The target is a bacterial DUF2442 domain-containing protein, possibly just one domain of it.

Target sequence: MNPRVKAVKARDDYKLEITFSNGEVGMYDCSPLLNFGVFTELKDKIYFQQARAAHGTVVWPHEQDICPDTSYLDSVKIKKSPNKSLQRTGTKSRASTEFCRSAK

Starting nanobody, numbered sequentially along the chain: EVQLVESGGGLVQAGGSLRLSCAASGSIDGKYTMGWYRQAPGKQRVVVASIFFSGRILYSNSVKGRFTISRDNAKNTVYLQMNSLKPEDTAVYYCWLHFPTGEDYWGQGTQVTVSS

Folding the sequences together gives this model.
């Protein structure tokens, strides 16, 4: 099982700095998503900045989410940075059953 | 430096099928996304499909259910199987490769013409 998203920090270039449950920090590039379906809303940088960690992945307020496995597999490992996050970690209100959605 | 070479375009009647291929060569170390865009005459280049390093696949709404993107990792090659083609699919199809660091590479394009 791949590590899950523990914390996320949205950058101003459509990238996410993600801290995973195994302590790794990765950079996830959202730009390939931006022209597909529900992800087109992420082009609004104010909206993009509302990314948060939930259910082991990254979610946005209007229910966009990144597949938990792809958040790890498509991230590029980056150097360890100061351990500060703008997003909440570890909140699990419902289990996510979604592996990798084919849509969107 | 990455080079992308498309092939498989041509003329086909509506309802027909084509399979496009795109082989990537050069400095393709690390994680990358590949996909297809198309540009119809007088229009902007728009996305068709992408396949991420992880194998995640996304399609534009206009091609869902008709087109299938696939990948051969050993050959750094992506394919686009285009079924149930319509005249509206007529365009130059461009292979695209994207690195998470922001670098984009494009092929020279292959023409697809769908006649009624």

Every structure here is a computed model of target and binder, and every outcome is a prediction from such models, not a measurement.

## Position 31

What happens when the binder's Lys31, in CDR1, mutates to Arg? The modelled interface deteriorates sharply. Lys31 hydrogen bonds to the backbone of the target's Leu73 and Ser75, whereas the mutant finds no reliable docking position. Arginine keeps the charge, but its broad, flat tip may not fit where lysine's compact amine does.

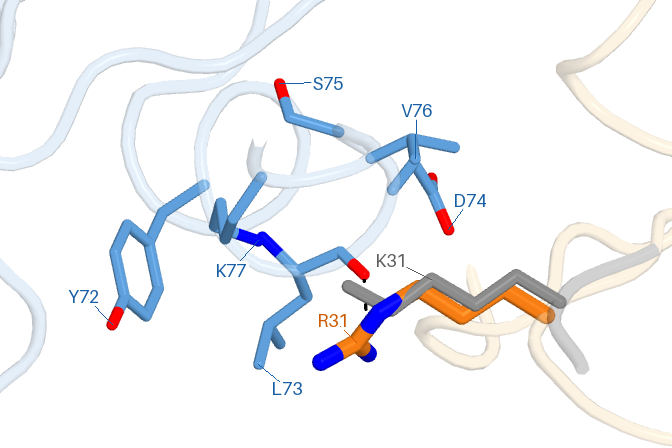
Lys31 to Arg near target Leu73 and Ser75, with the old side chain gray, the new one orange and target residues blue. Dashes in these pictures mark polar contacts in a single prediction; the text goes by what most predictions agree on, which may be fewer bonds.

## Positions 52 and 100

How does the binder fare with Phe52 to Trp in CDR2 and Pro100 to His in CDR3? It ranks better and becomes the parent. Trp52 keeps phenylalanine's contacts with target Pro32, Leu33 and Asp74, and its larger ring also reaches Tyr28. Pro100 lay against target Val76; His100 instead rests on Asp74 and hydrogen bonds to its backbone, while the binder's Thr101 takes over Val76. Either mutation, or both, could explain the gain.

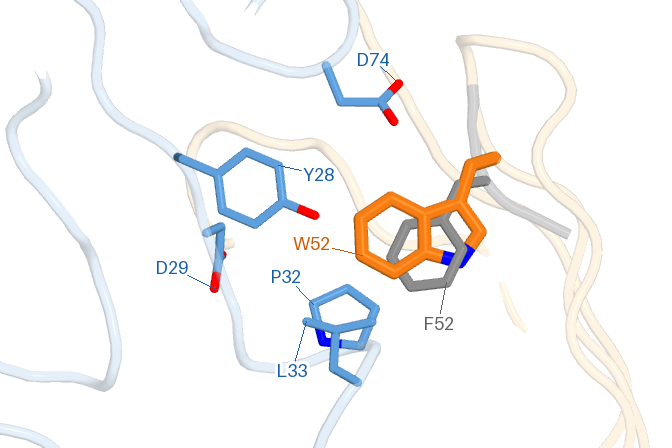
Phe52 to Trp, with target Tyr28, Pro32, Leu33 and Asp74.

## Position 56

And Arg56 to Met, in CDR2? Predicted binding is improved, so Met56 is carried forward. Arginine touched target Thr70 and hydrogen bonded to the backbone of target Arg101. Methionine keeps only the Thr70 contact, which suggests that an uncharged, greasy chain suits this spot well enough to outweigh the lost bond.

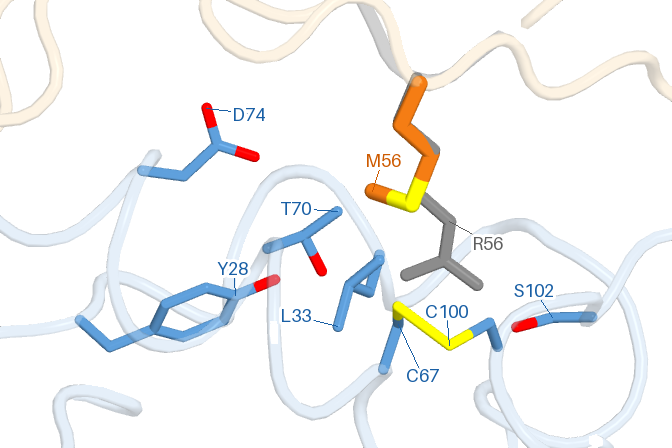
Arg56 to Met, with target Thr70 and its surroundings.

## Position 53

What does Phe53 to Leu do in CDR2? The mutant ranks far worse. Both side chains only graze target Leu73 and Asp74, so the contacts don't explain the drop. The aromatic ring may help shape the binder's own loop.

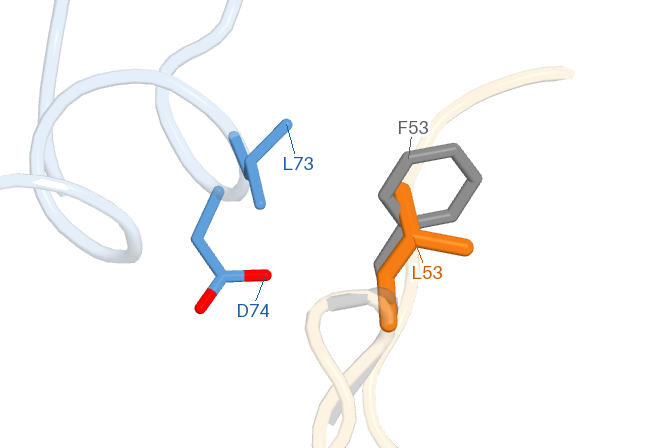
Phe53 to Leu, beside target Leu73 and Asp74.

## Positions 98 and 102

What about His98 to Tyr with Gly102 to Tyr, both in CDR3? The pair is computed to be highly unfavorable, with no dependable complex. In the parent, His98 hydrogen bonds to target Asp29 and lies against Pro32, while Gly102 just brushes Asp29. Either tyrosine could crowd this patch.

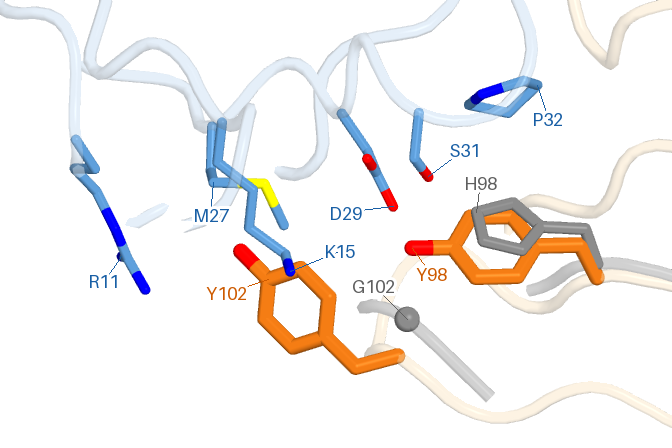
His98 to Tyr and Gly102 to Tyr, overlaid on the parent's pose near target Asp29 and Pro32.

## Positions 58 and 101

How do Leu58 to Val in CDR2 and Thr101 to Val in CDR3 turn out? Predicted binding is greatly reduced, and the docking becomes uncertain. The parent's Leu58 sits against target Phe36, and its Thr101 against Val76. Valine shortens the first side chain and removes the hydroxyl from the second, and either loss might matter.

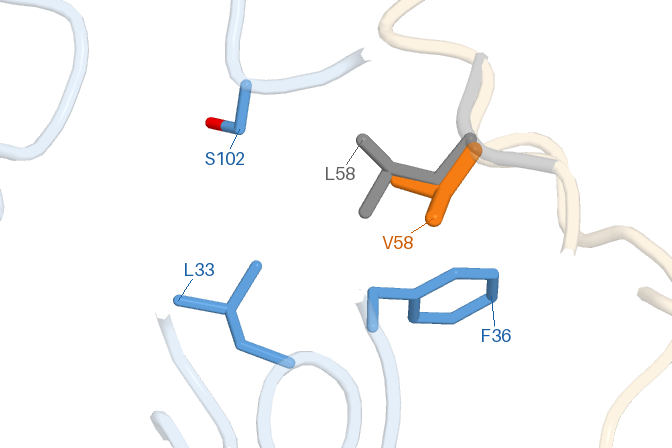
Leu58 to Val, overlaid on the parent's pose near target Leu33 and Phe36.

## Positions 52 and 58

What follows from Trp52 to His with Leu58 to Ile? The modelled interaction gets much weaker, leaving no well-defined pose. In the parent, Trp52 covers target Pro32, Leu33 and Asp74, and Leu58 meets Phe36. Histidine is smaller and more polar, and isoleucine branches closer to the backbone, so either could spoil the fit to this largely hydrophobic surface.

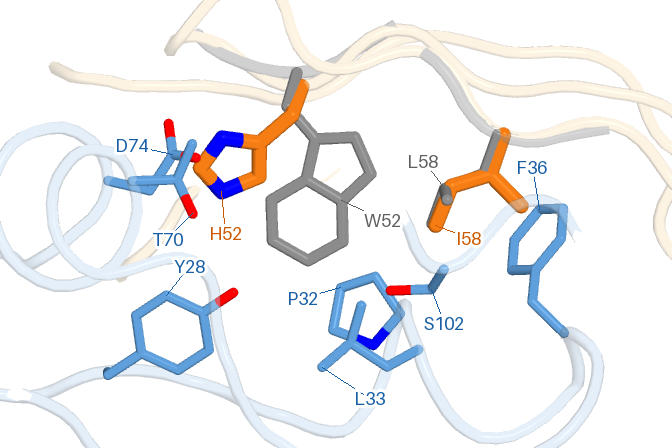
Trp52 to His and Leu58 to Ile, overlaid on the parent's pose near target Pro32, Leu33, Phe36 and Asp74.

## Position 58

What if the only mutation is Leu58 to Asp? It ranks far below the parent and cannot be placed reliably on the target. A short, negatively charged side chain is probably a poor substitute for leucine against the nonpolar ring of target Phe36.

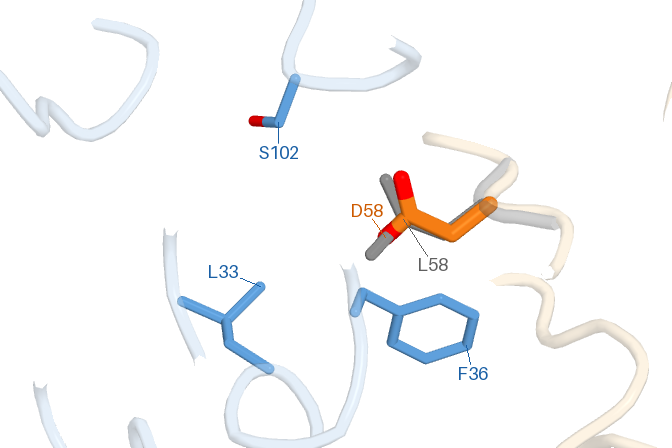
Leu58 to Asp, overlaid on the parent's pose near target Leu33 and Phe36.

## Positions 54 and 58

Where do Ser54 to Leu and Leu58 to Phe, both in CDR2, lead? The modelled interface deteriorates badly, with no settled pose. The parent's Ser54 nestles against target Thr70 and Leu73 and hydrogen bonds to Asp74 through both backbone and side chain. Leucine adds bulk and lacks the hydroxyl, though a larger ring at 58, facing target Phe36, could also be responsible.

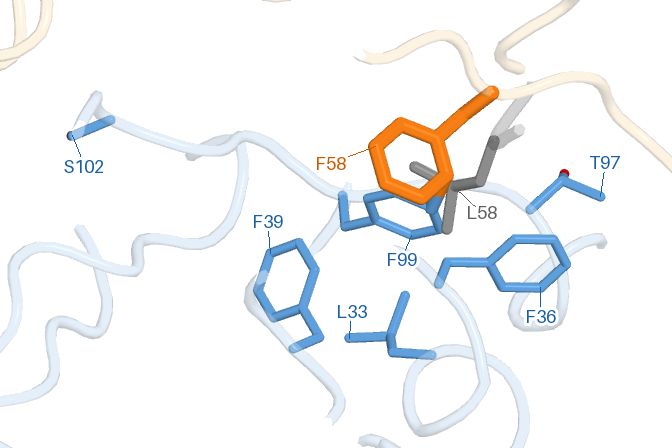
Leu58 to Phe, with target Leu33, Phe36 and Phe39.

## Positions 54 and 59

How about Ser54 to Asn with Tyr59 to Arg, also in CDR2? Predicted binding falls steeply, and no convincing complex forms. Asparagine can hydrogen bond, but may be too large for serine's place beside target Asp74. Tyr59 hardly reaches target Phe36, yet its replacement cannot be ruled out as the cause.

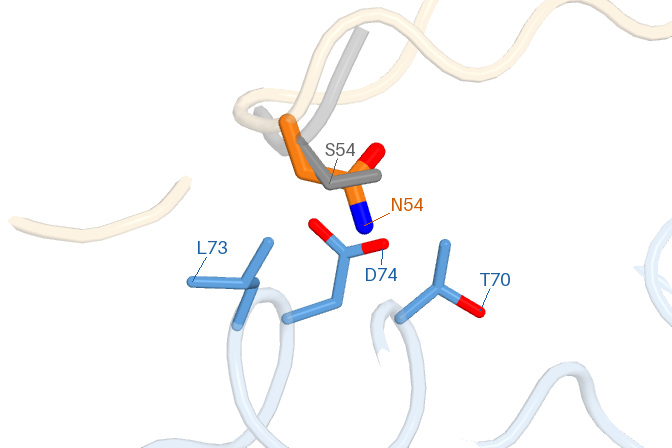
Ser54 to Asn, overlaid on the parent's pose near target Thr70, Leu73 and Asp74.

## Position 54

What does Ser54 to Gly do alone? The mutant ranks worse. Glycine keeps the backbone hydrogen bond to target Asp74 but loses the side-chain bond and the contacts with Thr70 and Leu73. The binder's Met56 also leaves Thr70. New contacts, from binder Phe53's backbone to Asp74 and from binder Leu58 to target Ala103, apparently don't make up for serine's small polar side chain.

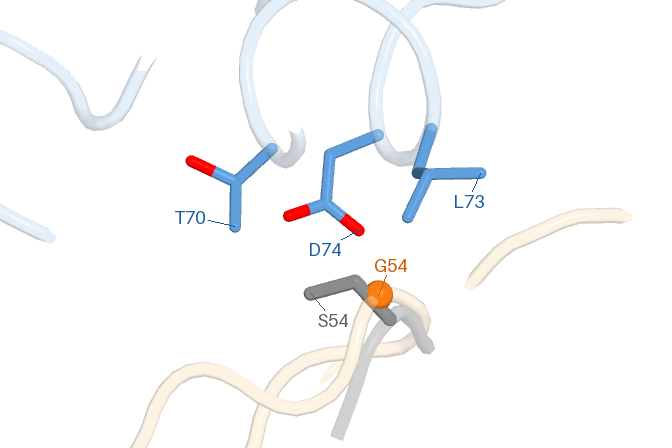
Ser54 to Gly, with target Thr70, Leu73 and Asp74.

## Position 58

How is Leu58 to Arg received? It is computed to be strongly unfavorable, and the binder has no trustworthy pose. In this parent, a long, charged side chain seems hard to accommodate where leucine meets target Phe36.

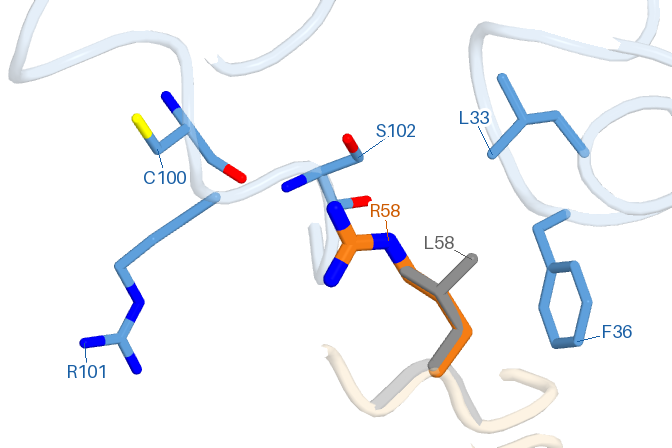
Leu58 to Arg, overlaid on the parent's pose near target Leu33, Phe36 and Arg101.

## Position 53

What comes of Phe53 to Met? The modelled interaction gets far weaker. Phenylalanine skims target Leu73 and Asp74, and methionine only Asp74. Meanwhile the binder's Lys31 gains a contact with target Val76 but loses its hydrogen bond to the Ser75 backbone. Taken with the leucine mutant, this suggests the ring supports the surrounding binder structure.

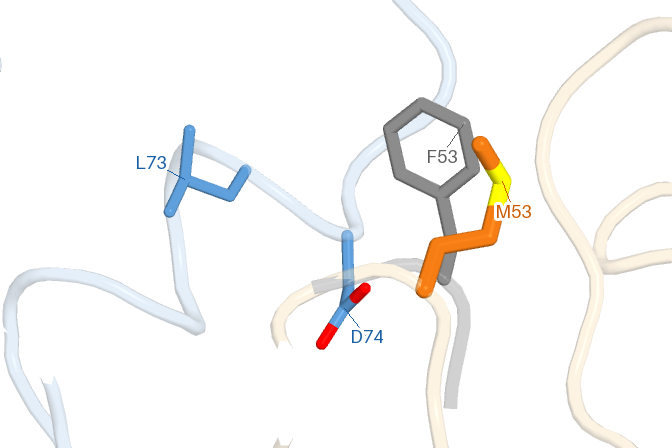
Phe53 to Met, beside target Leu73 and Asp74.

## Positions 28 and 50

What is the effect of Ile28 to Leu in CDR1 with Ser50 to Gly in CDR2? The modelled interface improves, and this mutant is the new parent. Neither side chain at binder position 28 makes lasting contact with the target. Ser50 pressed on target Phe36, which Gly50 scarcely touches, and the binder's Trp52 now reaches that ring. Glycine plausibly makes room for closer aromatic packing, though Leu28 may contribute indirectly.

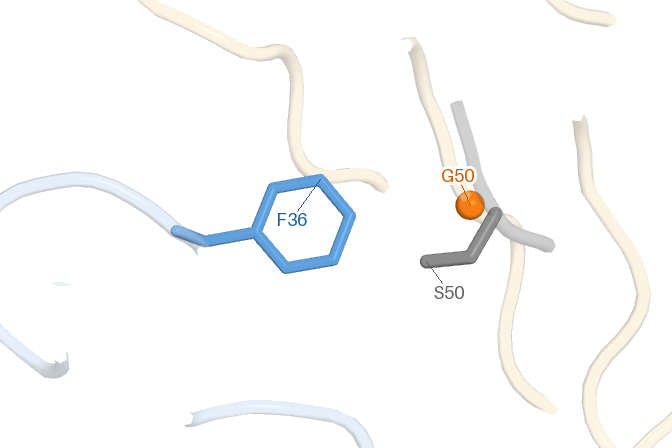
Ser50 to Gly, next to target Phe36.

## Positions 58 and 59

What about Leu58 to Arg together with Tyr59 to His? Predicted binding is essentially unchanged, and the parent stays. Leu58 now touches target Phe36, Phe39 and Ala103, while Arg58 lies against Leu33 and Phe36, presumably using its hydrocarbon stem. His59, like tyrosine, only skims Phe36, and the binder's Lys31 adds a contact with target Asp74.

Arg58 alone ranked far worse in the earlier parent, so context matters. Room from Gly50 might explain the difference, but His59 and Leu28 are also new.

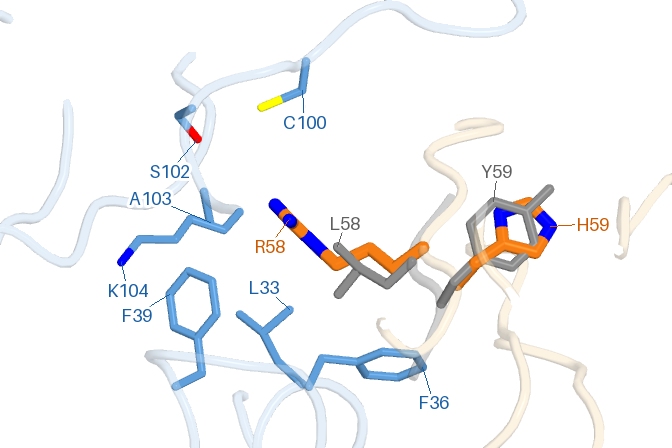
Leu58 to Arg and Tyr59 to His, with target Leu33, Phe36, Phe39 and Ala103.

## Positions 53 and 98

How does Phe53 to Lys with His98 to Leu compare? It ranks far worse, without a credible docked structure. Leucine cannot make histidine's hydrogen bond to target Asp29, and lysine replaces the ring at the edge of target Leu73 and Asp74. Both earlier mutations of Phe53 were costly alone, so the loss can't be pinned on position 98.

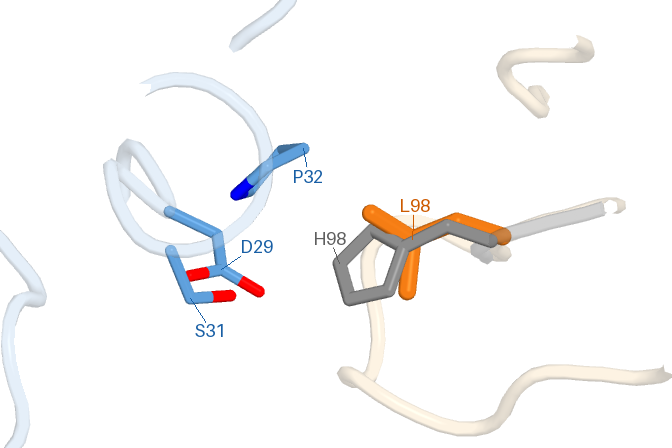
His98 to Leu, overlaid on the parent's pose near target Asp29, Ser31 and Pro32.

## Position 54

What happens with Ser54 to Tyr? Predicted binding is severely reduced, and the pose is no longer certain. Tyrosine has a hydroxyl too, but at the end of a large ring that probably cannot fit serine's niche among target Thr70, Leu73 and Asp74.

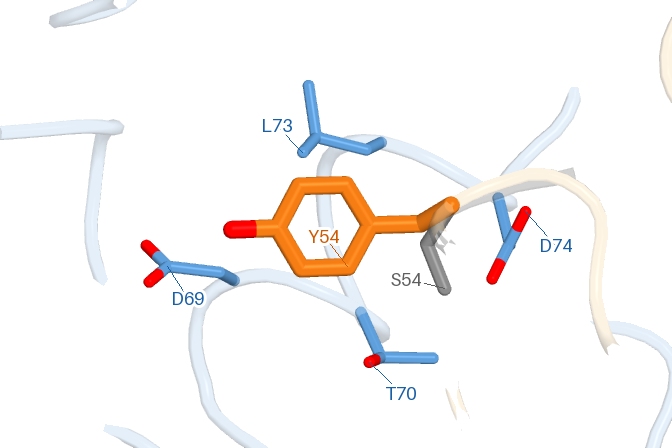
Ser54 to Tyr, with target Asp69, Thr70, Leu73 and Asp74.

## Positions 50 and 58

What do Gly50 to Ser and Leu58 to Ile do together? The modelled interface deteriorates greatly. The restored serine contacts target Phe36 again, and the binder's Trp52 loses that ring. Ile58 keeps Phe36 but trades target Phe39 and Ala103 for Phe99. This fits the idea that serine obstructs Trp52, although isoleucine may share the blame.

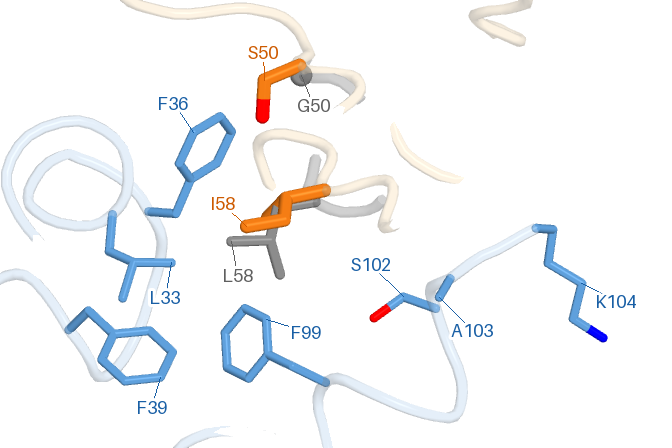
Leu58 to Ile and Gly50 to Ser, with target Phe36, Phe39, Phe99 and Ala103.

## What the predictions favor

The best design carries Ile28 to Leu, Ser50 to Gly, Phe52 to Trp, Arg56 to Met and Pro100 to His. It ranks far better than the start, and its interface is modelled with confidence.

Final sequence: EVQLVESGGGLVQAGGSLRLSCAASGSLDGKYTMGWYRQAPGKQRVVVAGIWFSGMILYSNSVKGRFTISRDNAKNTVYLQMNSLKPEDTAVYYCWLHFHTGEDYWGQGTQVTVSS

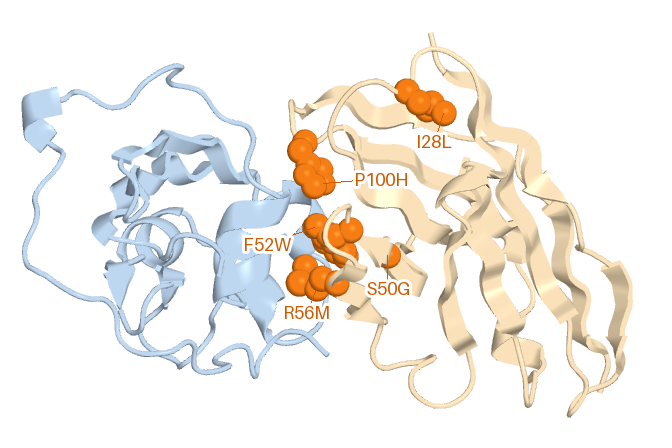
The whole final complex, with the target pale blue, the binder pale orange and side chains that differ from the start as orange spheres.

The predictions favor hydrophobic cover for the target's Pro32, Leu33 and Phe36. The binder supplies a large aromatic at 52, with glycine at 50 apparently leaving it room, and leucine at 58, backed by Val47 and Trp96. Uncharged Met56 suits target Thr70 and Ala103.

Around this patch, they favor precisely sized hydrogen bonding groups. Binder Lys31 meets the backbone of target Leu73 and Ser75, Ser54 and His100 engage Asp74, His98 pairs with Asp29, and framework Tyr37 with Asn35. Binder Thr101 covers target Val76.

The changes to avoid are arginine at binder position 31, either bulk or glycine at 54, and leucine or methionine in place of Phe53, despite its slight contact with the target. Replacing His98 ranked far worse too, though only in double mutants. Leucine remains the safest choice at 58, where aspartate is strongly disfavored and arginine is tolerated only alongside other mutations.